# A helical minibinder on the helix and strand edge of a DUF3303 protein

The binder covers a helix and a neighbouring strand of a DUF3303 domain-containing protein from Methanosarcinales. The target's Val53, Leu56, Ile57 and Phe71 form a hydrophobic patch, flanked by Asp52 and Lys54 at one end and the Thr64–Ala67 loop at the other. The strand runs from Val68 to Pro73.

Target sequence: MLYLLEVTYPPENRDEIMKRRMDWEFPEGVAVHERLLVIGQHKMVVIADVPDVKALIEMTGPYTDLAVINFSPVARWEDVKEDVKKEIGV

Starting binder: SAEELAREYSELIVDYALRMYKHGTVTAHPVRVLLDLYEEDTGVSAADTLRGVLRAFAEYEAEVAAQ

Computed backbone of the complex, before any changes:
Amino acid sequence: MLYLLEVTYPPENRDEIMKRRMDWEFPEGVAVHERLLVIGQHKMVVIADVPDVKALIEMTGPYTDLAVINFSPVARWEDVKEDVKKEIGV
Amino acid sequence: SAEELAREYSELIVDYALRMYKHGTVTAHPVRVLLDLYEEDTGVSAADTLRGVLRAFAEYEAEVAAQ
């Protein structure tokens, strides 16, 4: 399933977060589409297909001590646009 | 098996939530997403897992208070 992962860290944890990001690899079965750093915020974003609960926990686990983590299931607009058209009658 | 998967994932969610709680980084949203995904992955209600999360928080608070 496609996820938007957000890792929001206080400024004092930035260097350690960046260090861990350098050395950490994603679990087997995760397909990463984007790894983003939000310019002007203390936030990094990952867009990835994550296969299950275990993978989601493993890929985010390295940051739980230093950051607030959010992950949300998402869909690309092009993948849902036709269903939305049917729902709203266009 | 589905029962073994449900038990494994339940334990992973409780441990993950407790780690976030201990570090002061827990919020409701990611825990809810994990519980929803647990039900999708296993076909088992997340009610007992949520109770396990809350029990783990309470047990941690009791440990801290005893120190």

All structures and binding effects described here are computed, and none is measured. Each step mutates the binder and is compared with the reference, the best design up to that point.

## Helix 1 and the start of helix 2

Step 1 combines Y16H and H23L. Binder Tyr16 lies against target Ile57, Thr60, Thr64 and Phe71 and hydrogen-bonds to Thr60, while binder His23 touches target Asp65. Predicted affinity is lower, and the pair is dropped. No reliable pose emerges, so a smaller ring over the patch and a nonpolar group beside an acid are both only possible causes.

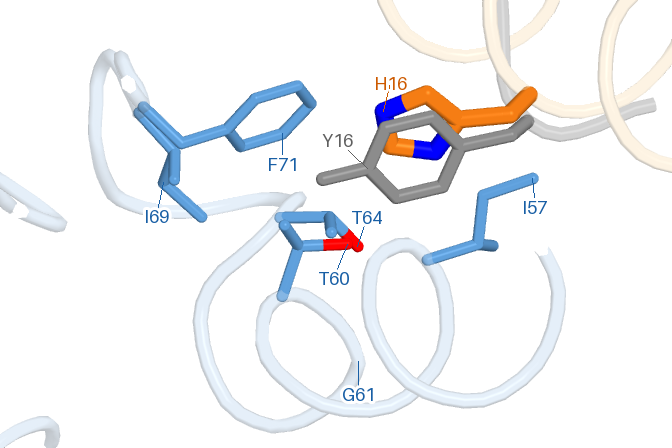
Y16H near target Ile57, Thr60, Thr64 and Phe71, with the old side chain gray, the new one orange and target residues blue. In every panel, a dashed line is a polar contact in that particular model; the discussion ignores those that don't recur across predictions.

In step 2, P30S replaces a proline that rests on target Phe71 early in helix 2. The mutation is predicted to strengthen binding and enters the reference. Ser30 still touches Phe71, while binder His29 loses its hydrogen bond to target Ser72 and binder Leu34 loosens from target Leu56 and Ile57. These contacts do not explain the gain, though a less constrained backbone may help.

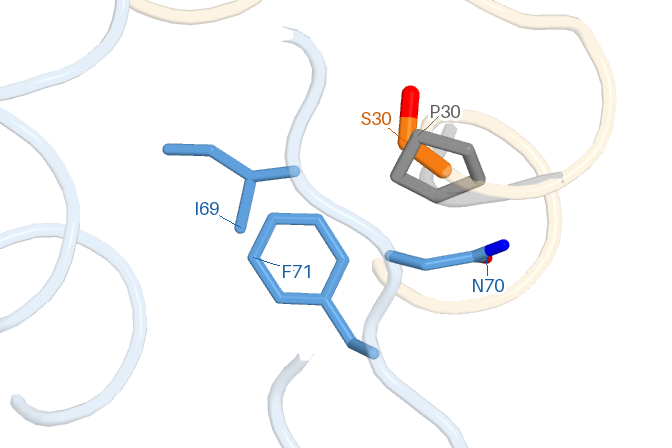
P30S beside target Ile69, Asn70 and Phe71.

Step 3 changes two binder tyrosines through Y9E and Y16L. Tyr9 covers target Asp52, Val53 and Lys54 and hydrogen-bonds to Asp52; Tyr16 meets target Ile57, Thr60, Thr64 and Phe71. The variant scores far below the reference and is discarded. Its placement is uncertain, and losing either ring could be responsible.

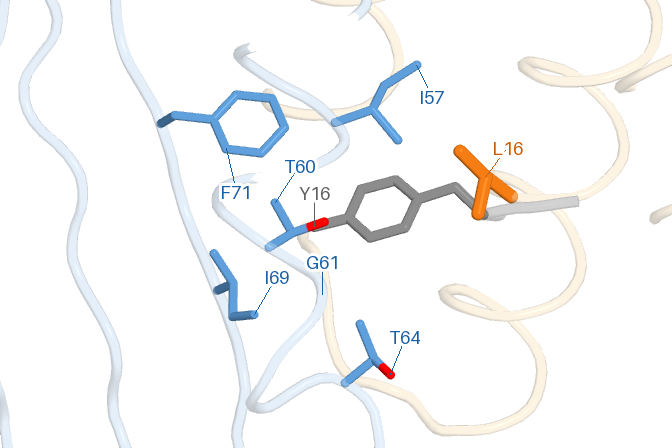
Y16L among target Ile57, Thr60, Thr64 and Phe71.

Step 4 pairs Y9D, at the same contact with target Asp52–Lys54, with L54Q, in binder helix 3, where the leucine has no lasting target contact. Predicted affinity is much lower, with no dependable pose, and the reference stands. An aspartate may be repelled by target Asp52, but the glutamine could also disturb the binder's fold.

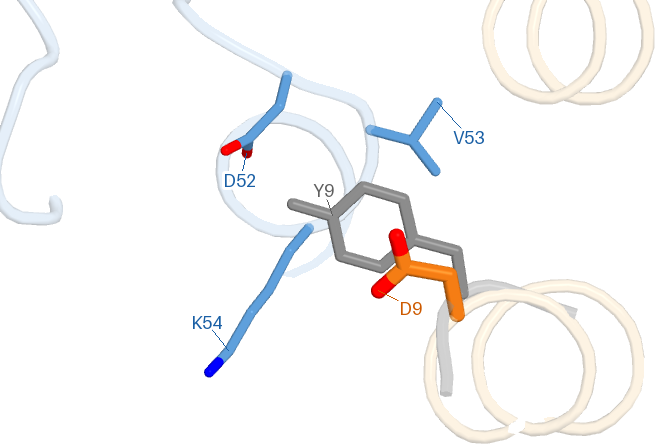
Y9D next to target Asp52, Val53 and Lys54.

## Helix 2 and the preceding loop

Step 5 is L34R. Binder Leu34 only grazes target Val53, Leu56, Ile57 and Phe71. This mutation is predicted to weaken binding greatly and is rejected. The complex has no trustworthy pose, plausibly because a long, charged side chain cannot be accommodated against hydrophobic neighbours. Even a lightly touching residue can have strict requirements.

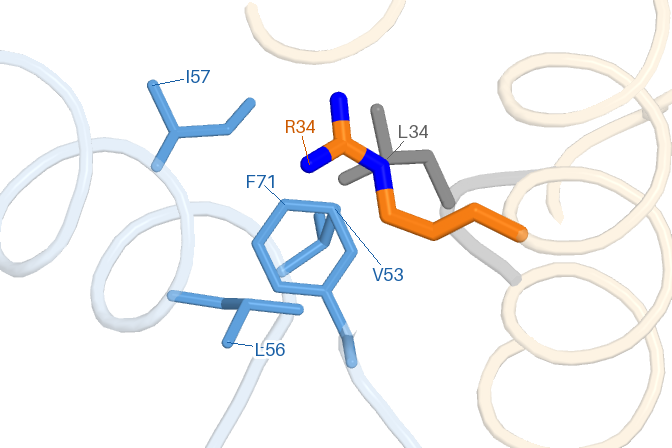
L34R, overlaid on the earlier design's pose, with target Val53, Leu56, Ile57 and Phe71.

T27I, in step 6, alters a loop threonine that brushes target Val68. It scores about level with the reference and is not kept. Ile27 contacts target Val68 and Asn70, and binder Ser30 gains a hydrogen bond to the target's Ile69 backbone, but the added contacts bring no evident benefit.

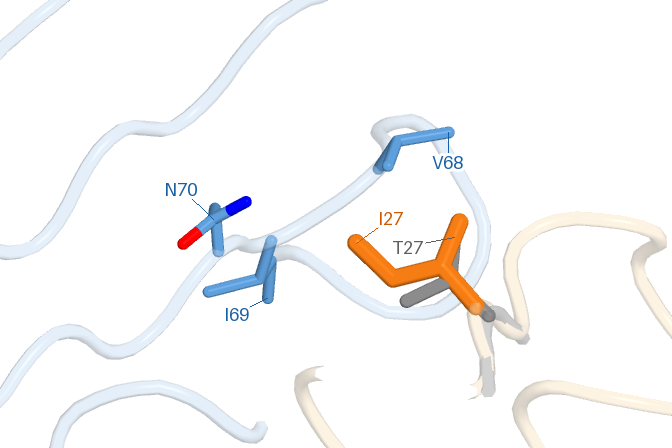
T27I alongside target Val68, Ile69 and Asn70.

## The rim and the strand edge

Step 7 reverses two charges with E8K and E40K. Binder Glu8 forms a salt bridge with target Lys54, and binder Glu40 just reaches target Met1. Predicted affinity is essentially unchanged, so the reference stays. Lys8 lies against Lys54 and Lys40 against Met1. The salt bridge appears dispensable, unless the two mutations offset each other.

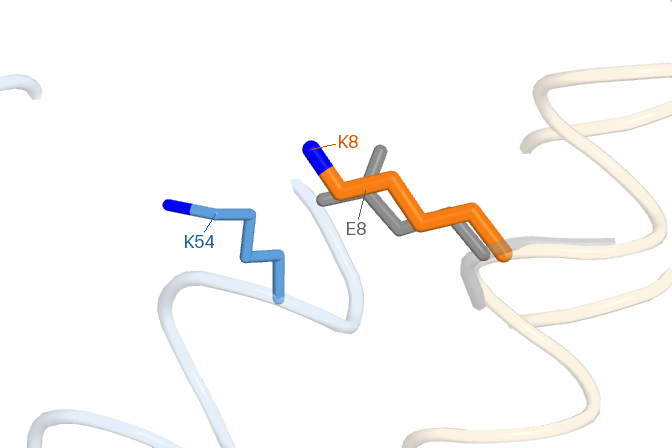
E8K opposite target Lys54.

Step 8 introduces H23K and H29V. Binder His23 touches target Asp65, while binder His29 hydrogen-bonds to target Asn70 and the Phe71 backbone. The pair scores well below the reference and is set aside. Lys23 still meets Asp65, but Val29 makes no consistent contact. Losing polar bonds to the strand is the likelier cause, although neither mutation is tested alone.

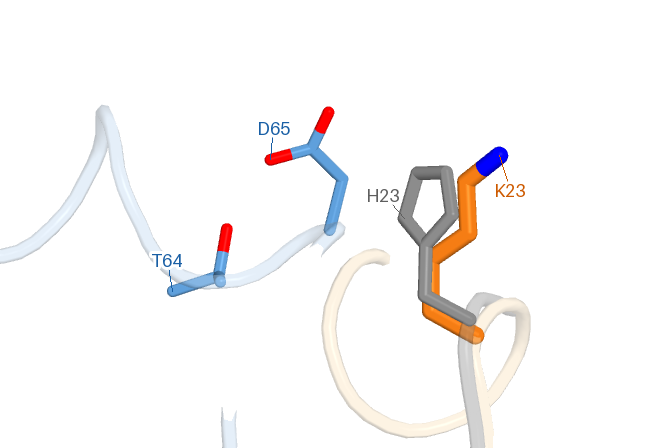
H23K near target Thr64 and Asp65.

In step 9, I13K replaces an isoleucine resting on target Val53, and E40L replaces the glutamate at the fringe of target Met1. Together they are predicted to weaken binding sharply and are dropped. No reliable pose is found; a charge against Val53 is the natural suspect, but Leu40 may contribute.

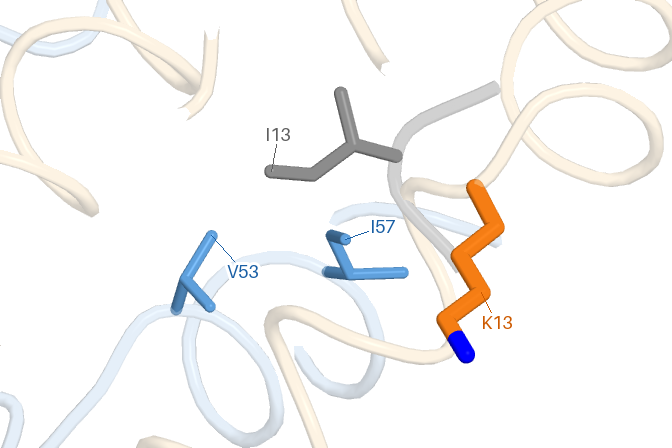
I13K, overlaid on the earlier design's pose, with target Val53 and Ile57.

Step 10, H29N, changes the histidine bonded to target Asn70 and the Phe71 backbone. Predicted affinity is higher, and this becomes the reference. Asn29 keeps the backbone bond and touches Asn70 without bonding to it. Binder Leu34 gains contact with target Val53 and Ile57, while binder Tyr16 leaves Phe71. A compact amide may let helix 2 settle closer while providing a hydrogen bond that valine's side chain cannot.

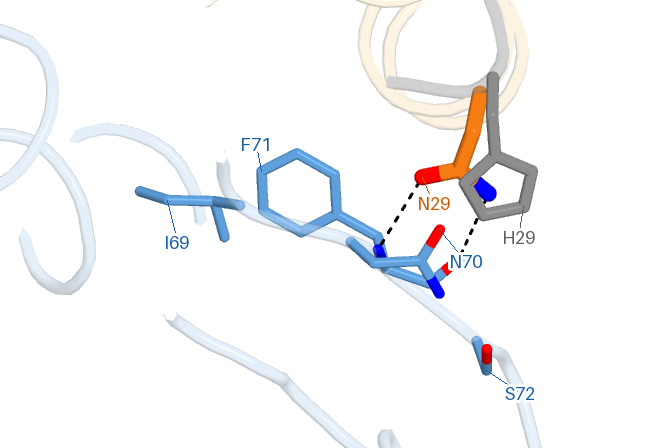
H29N along target Ile69, Asn70, Phe71 and Ser72.

## Around target Val53 and Phe71

Step 11 makes Y9D alone, replacing the ring that spans target Asp52–Lys54. It scores far below the reference and is rejected. Asp9 touches only Val53, and the salt bridge from binder Glu8 to target Lys54 disappears. This mutation thus suffices for a large predicted loss, probably by removing broad packing and placing an acid near Asp52.

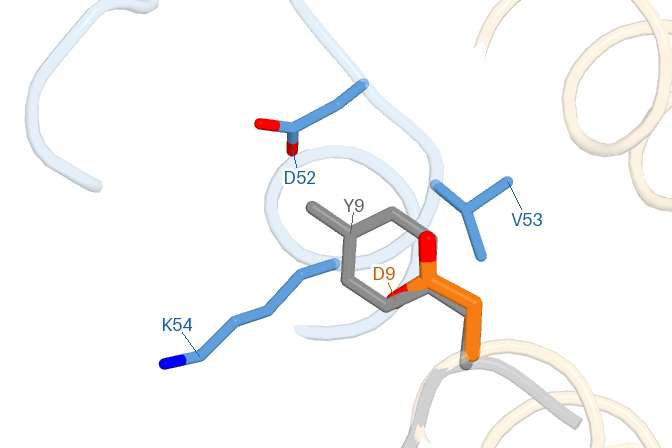
Y9D facing target Asp52, Val53 and Lys54.

Step 12 combines T27V and D41Q. Binder Thr27 skims target Val68 and Ile69; binder Asp41 touches target Asp52 and hydrogen-bonds to the Val53 backbone. The pair is predicted to strengthen binding, and both are carried forward. Val27 sits on Val68, and Gln41 adds a bond to the target's Pro51 backbone. Binder Asn29 and Ser30 gain hydrogen bonds to the strand, while Tyr9 and Tyr16 lose theirs to the target. Removing an acid beside Asp52 may help, but neither mutation is isolated.

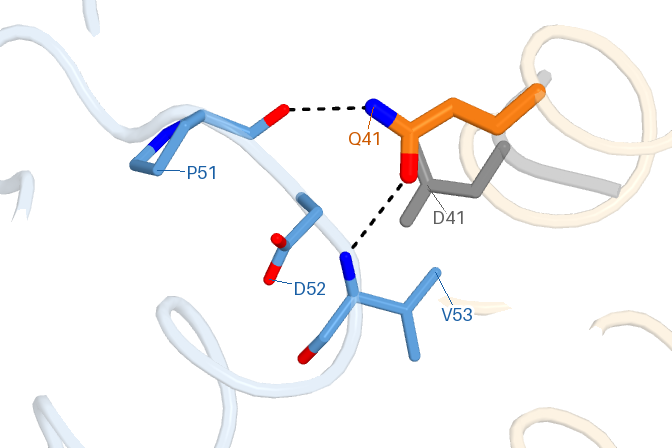
D41Q with target Pro51, Asp52 and Val53.

In step 13, V33L enlarges a valine nestled against target Phe71 and Pro73. Predicted affinity falls steeply, so valine stays. Leu33 keeps both partners and binder Tyr16 regains contacts, but binder Ser30 loses its bond to the Phe71 backbone. The extra bulk may push helix 2 off the strand.

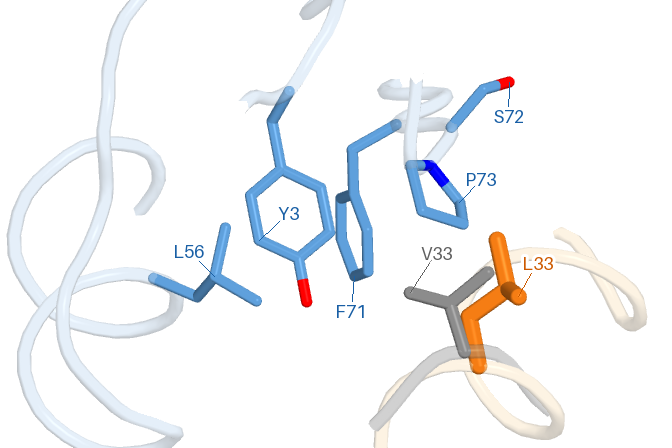
V33L against target Tyr3, Leu56, Phe71 and Pro73.

Step 14 brings in E8R and Q41R. Binder Glu8 now only grazes target Lys54, and binder Gln41 bonds to the target backbone at Pro51 and Val53. The variant scores far below the reference and is discarded. Arg8 has no stable contact, and Arg41 retains only the Pro51 bond. Since lysine is tolerated at position 8 in step 7, the poorer fit at position 41 seems the likelier cause.

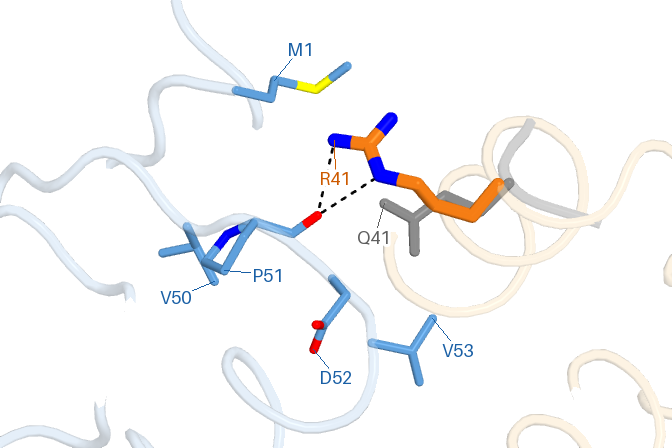
Q41R near target Met1, Pro51, Asp52 and Val53.

## The Thr64 loop and the Asp52 end

Step 15 tests M20L and T25S. Binder Met20 rests on target Thr64, while binder Thr25 bonds to the Thr64 backbone and touches target Ala67. The pair is predicted to weaken binding and is not retained. Leu20 additionally reaches target Ile69 and Ser25 adds a bond to the Ala67 backbone, but binder Val27 leaves target Val68. Looser loop packing may outweigh those additions.

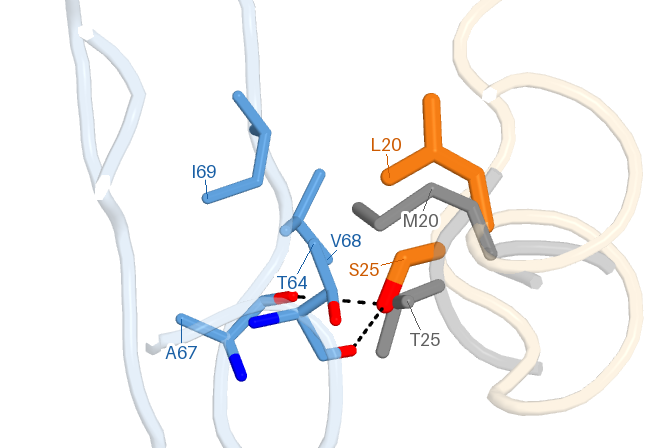
T25S and M20L by target Thr64, Ala67, Val68 and Ile69.

Step 16 joins M20H, at the same Thr64 contact, with Y38F, whose tyrosine lightly touches target Val53. It scores above the reference and replaces it. His20 contacts target Thr64 and Ile69, binder Val27 also reaches Ile69, and Phe38 remains marginal. Better packing around Ile69 is plausible, although Leu20 reaches it too and Phe38 may contribute.

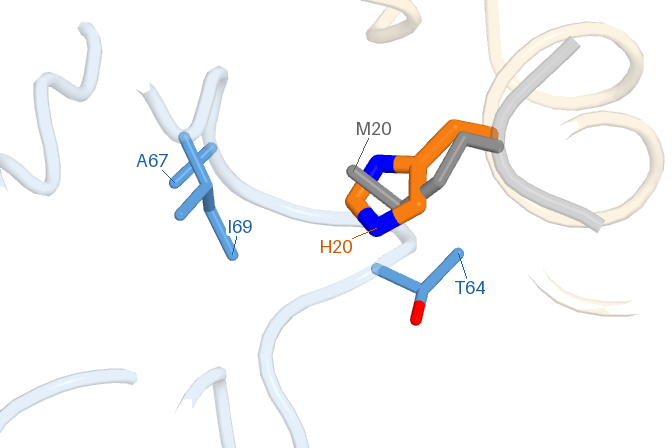
M20H beside target Thr64, Ala67 and Ile69.

Step 17 applies Y9D and H20M. Binder Tyr9 lies on target Asp52 and Val53, and binder His20 on target Thr64 and Ile69. Predicted affinity is much lower, and both are dropped. Asp9 makes no lasting contact, and binder Met20 and Val27 no longer reach Ile69. Given step 11, Y9D could account for the loss, so the value of histidine remains unresolved.

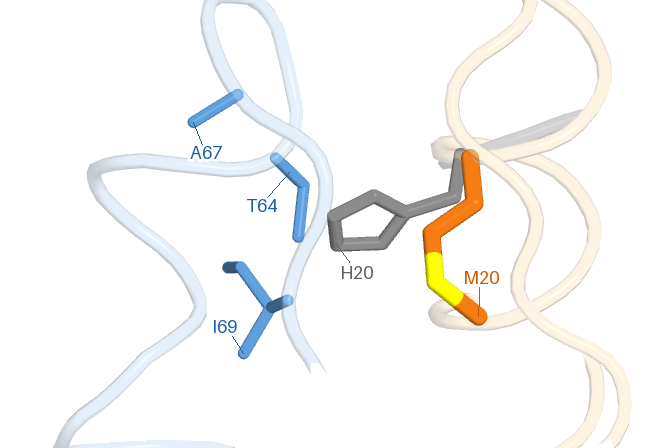
H20M with target Thr64, Ala67 and Ile69.

Step 18 makes E8T and L37A. Binder Glu8 again forms its salt bridge with target Lys54, and binder Leu37 contacts target Asp52 and Val53. The variant scores below the reference and is rejected. Thr8 loses contact, Ala37 only brushes target Tyr3 and Val53, and binder Gln41 loses its Pro51 bond. A gap left by leucine is a reasonable explanation, though not an isolated one.

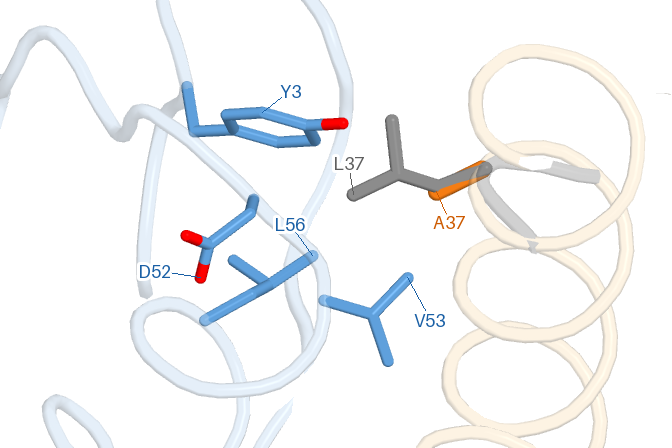
L37A near target Tyr3, Asp52, Val53 and Leu56.

## The whole interface

The best design comes from step 16 and carries M20H, T27V, H29N, P30S, Y38F and D41Q. Its interface is modelled with confidence, and its predicted affinity is far higher than the starting binder's.

Final binder: SAEELAREYSELIVDYALRHYKHGTVVANSVRVLLDLFEEQTGVSAADTLRGVLRAFAEYEAEVAAQ

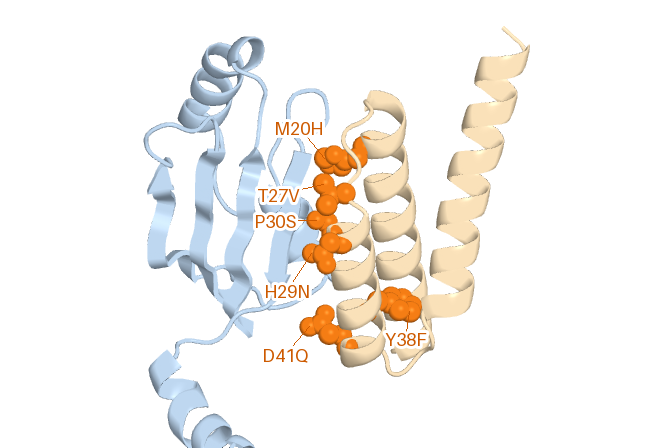
The final complex, with the target pale blue, the binder pale orange and side chains that differ from the start as orange spheres.

The predictions favor hydrophobic cover over the target's Val53–Phe71 patch. Single mutations support binder Tyr9 at target Asp52 and Val53, uncharged Leu34 over the patch, and compact Val33 against target Phe71 and Pro73. Paired mutations suggest keeping binder Ile13, Tyr16 and Leu37 as well.

Along the target strand, they favor small polar side chains, binder Asn29 and Ser30, which end up bonded to target Asn70 and the backbone of Ile69 and Phe71. With less certainty, they favor neutral Gln41 at the target's Pro51–Val53 backbone, and binder His20, Thr25 and Val27 packed around target Thr64–Ile69. The rim positions 8 and 40 appear more forgiving.

The changes to avoid are an acid at binder position 9, a charge facing the hydrophobic patch, extra bulk at position 33 and, probably, a nonpolar residue at position 29.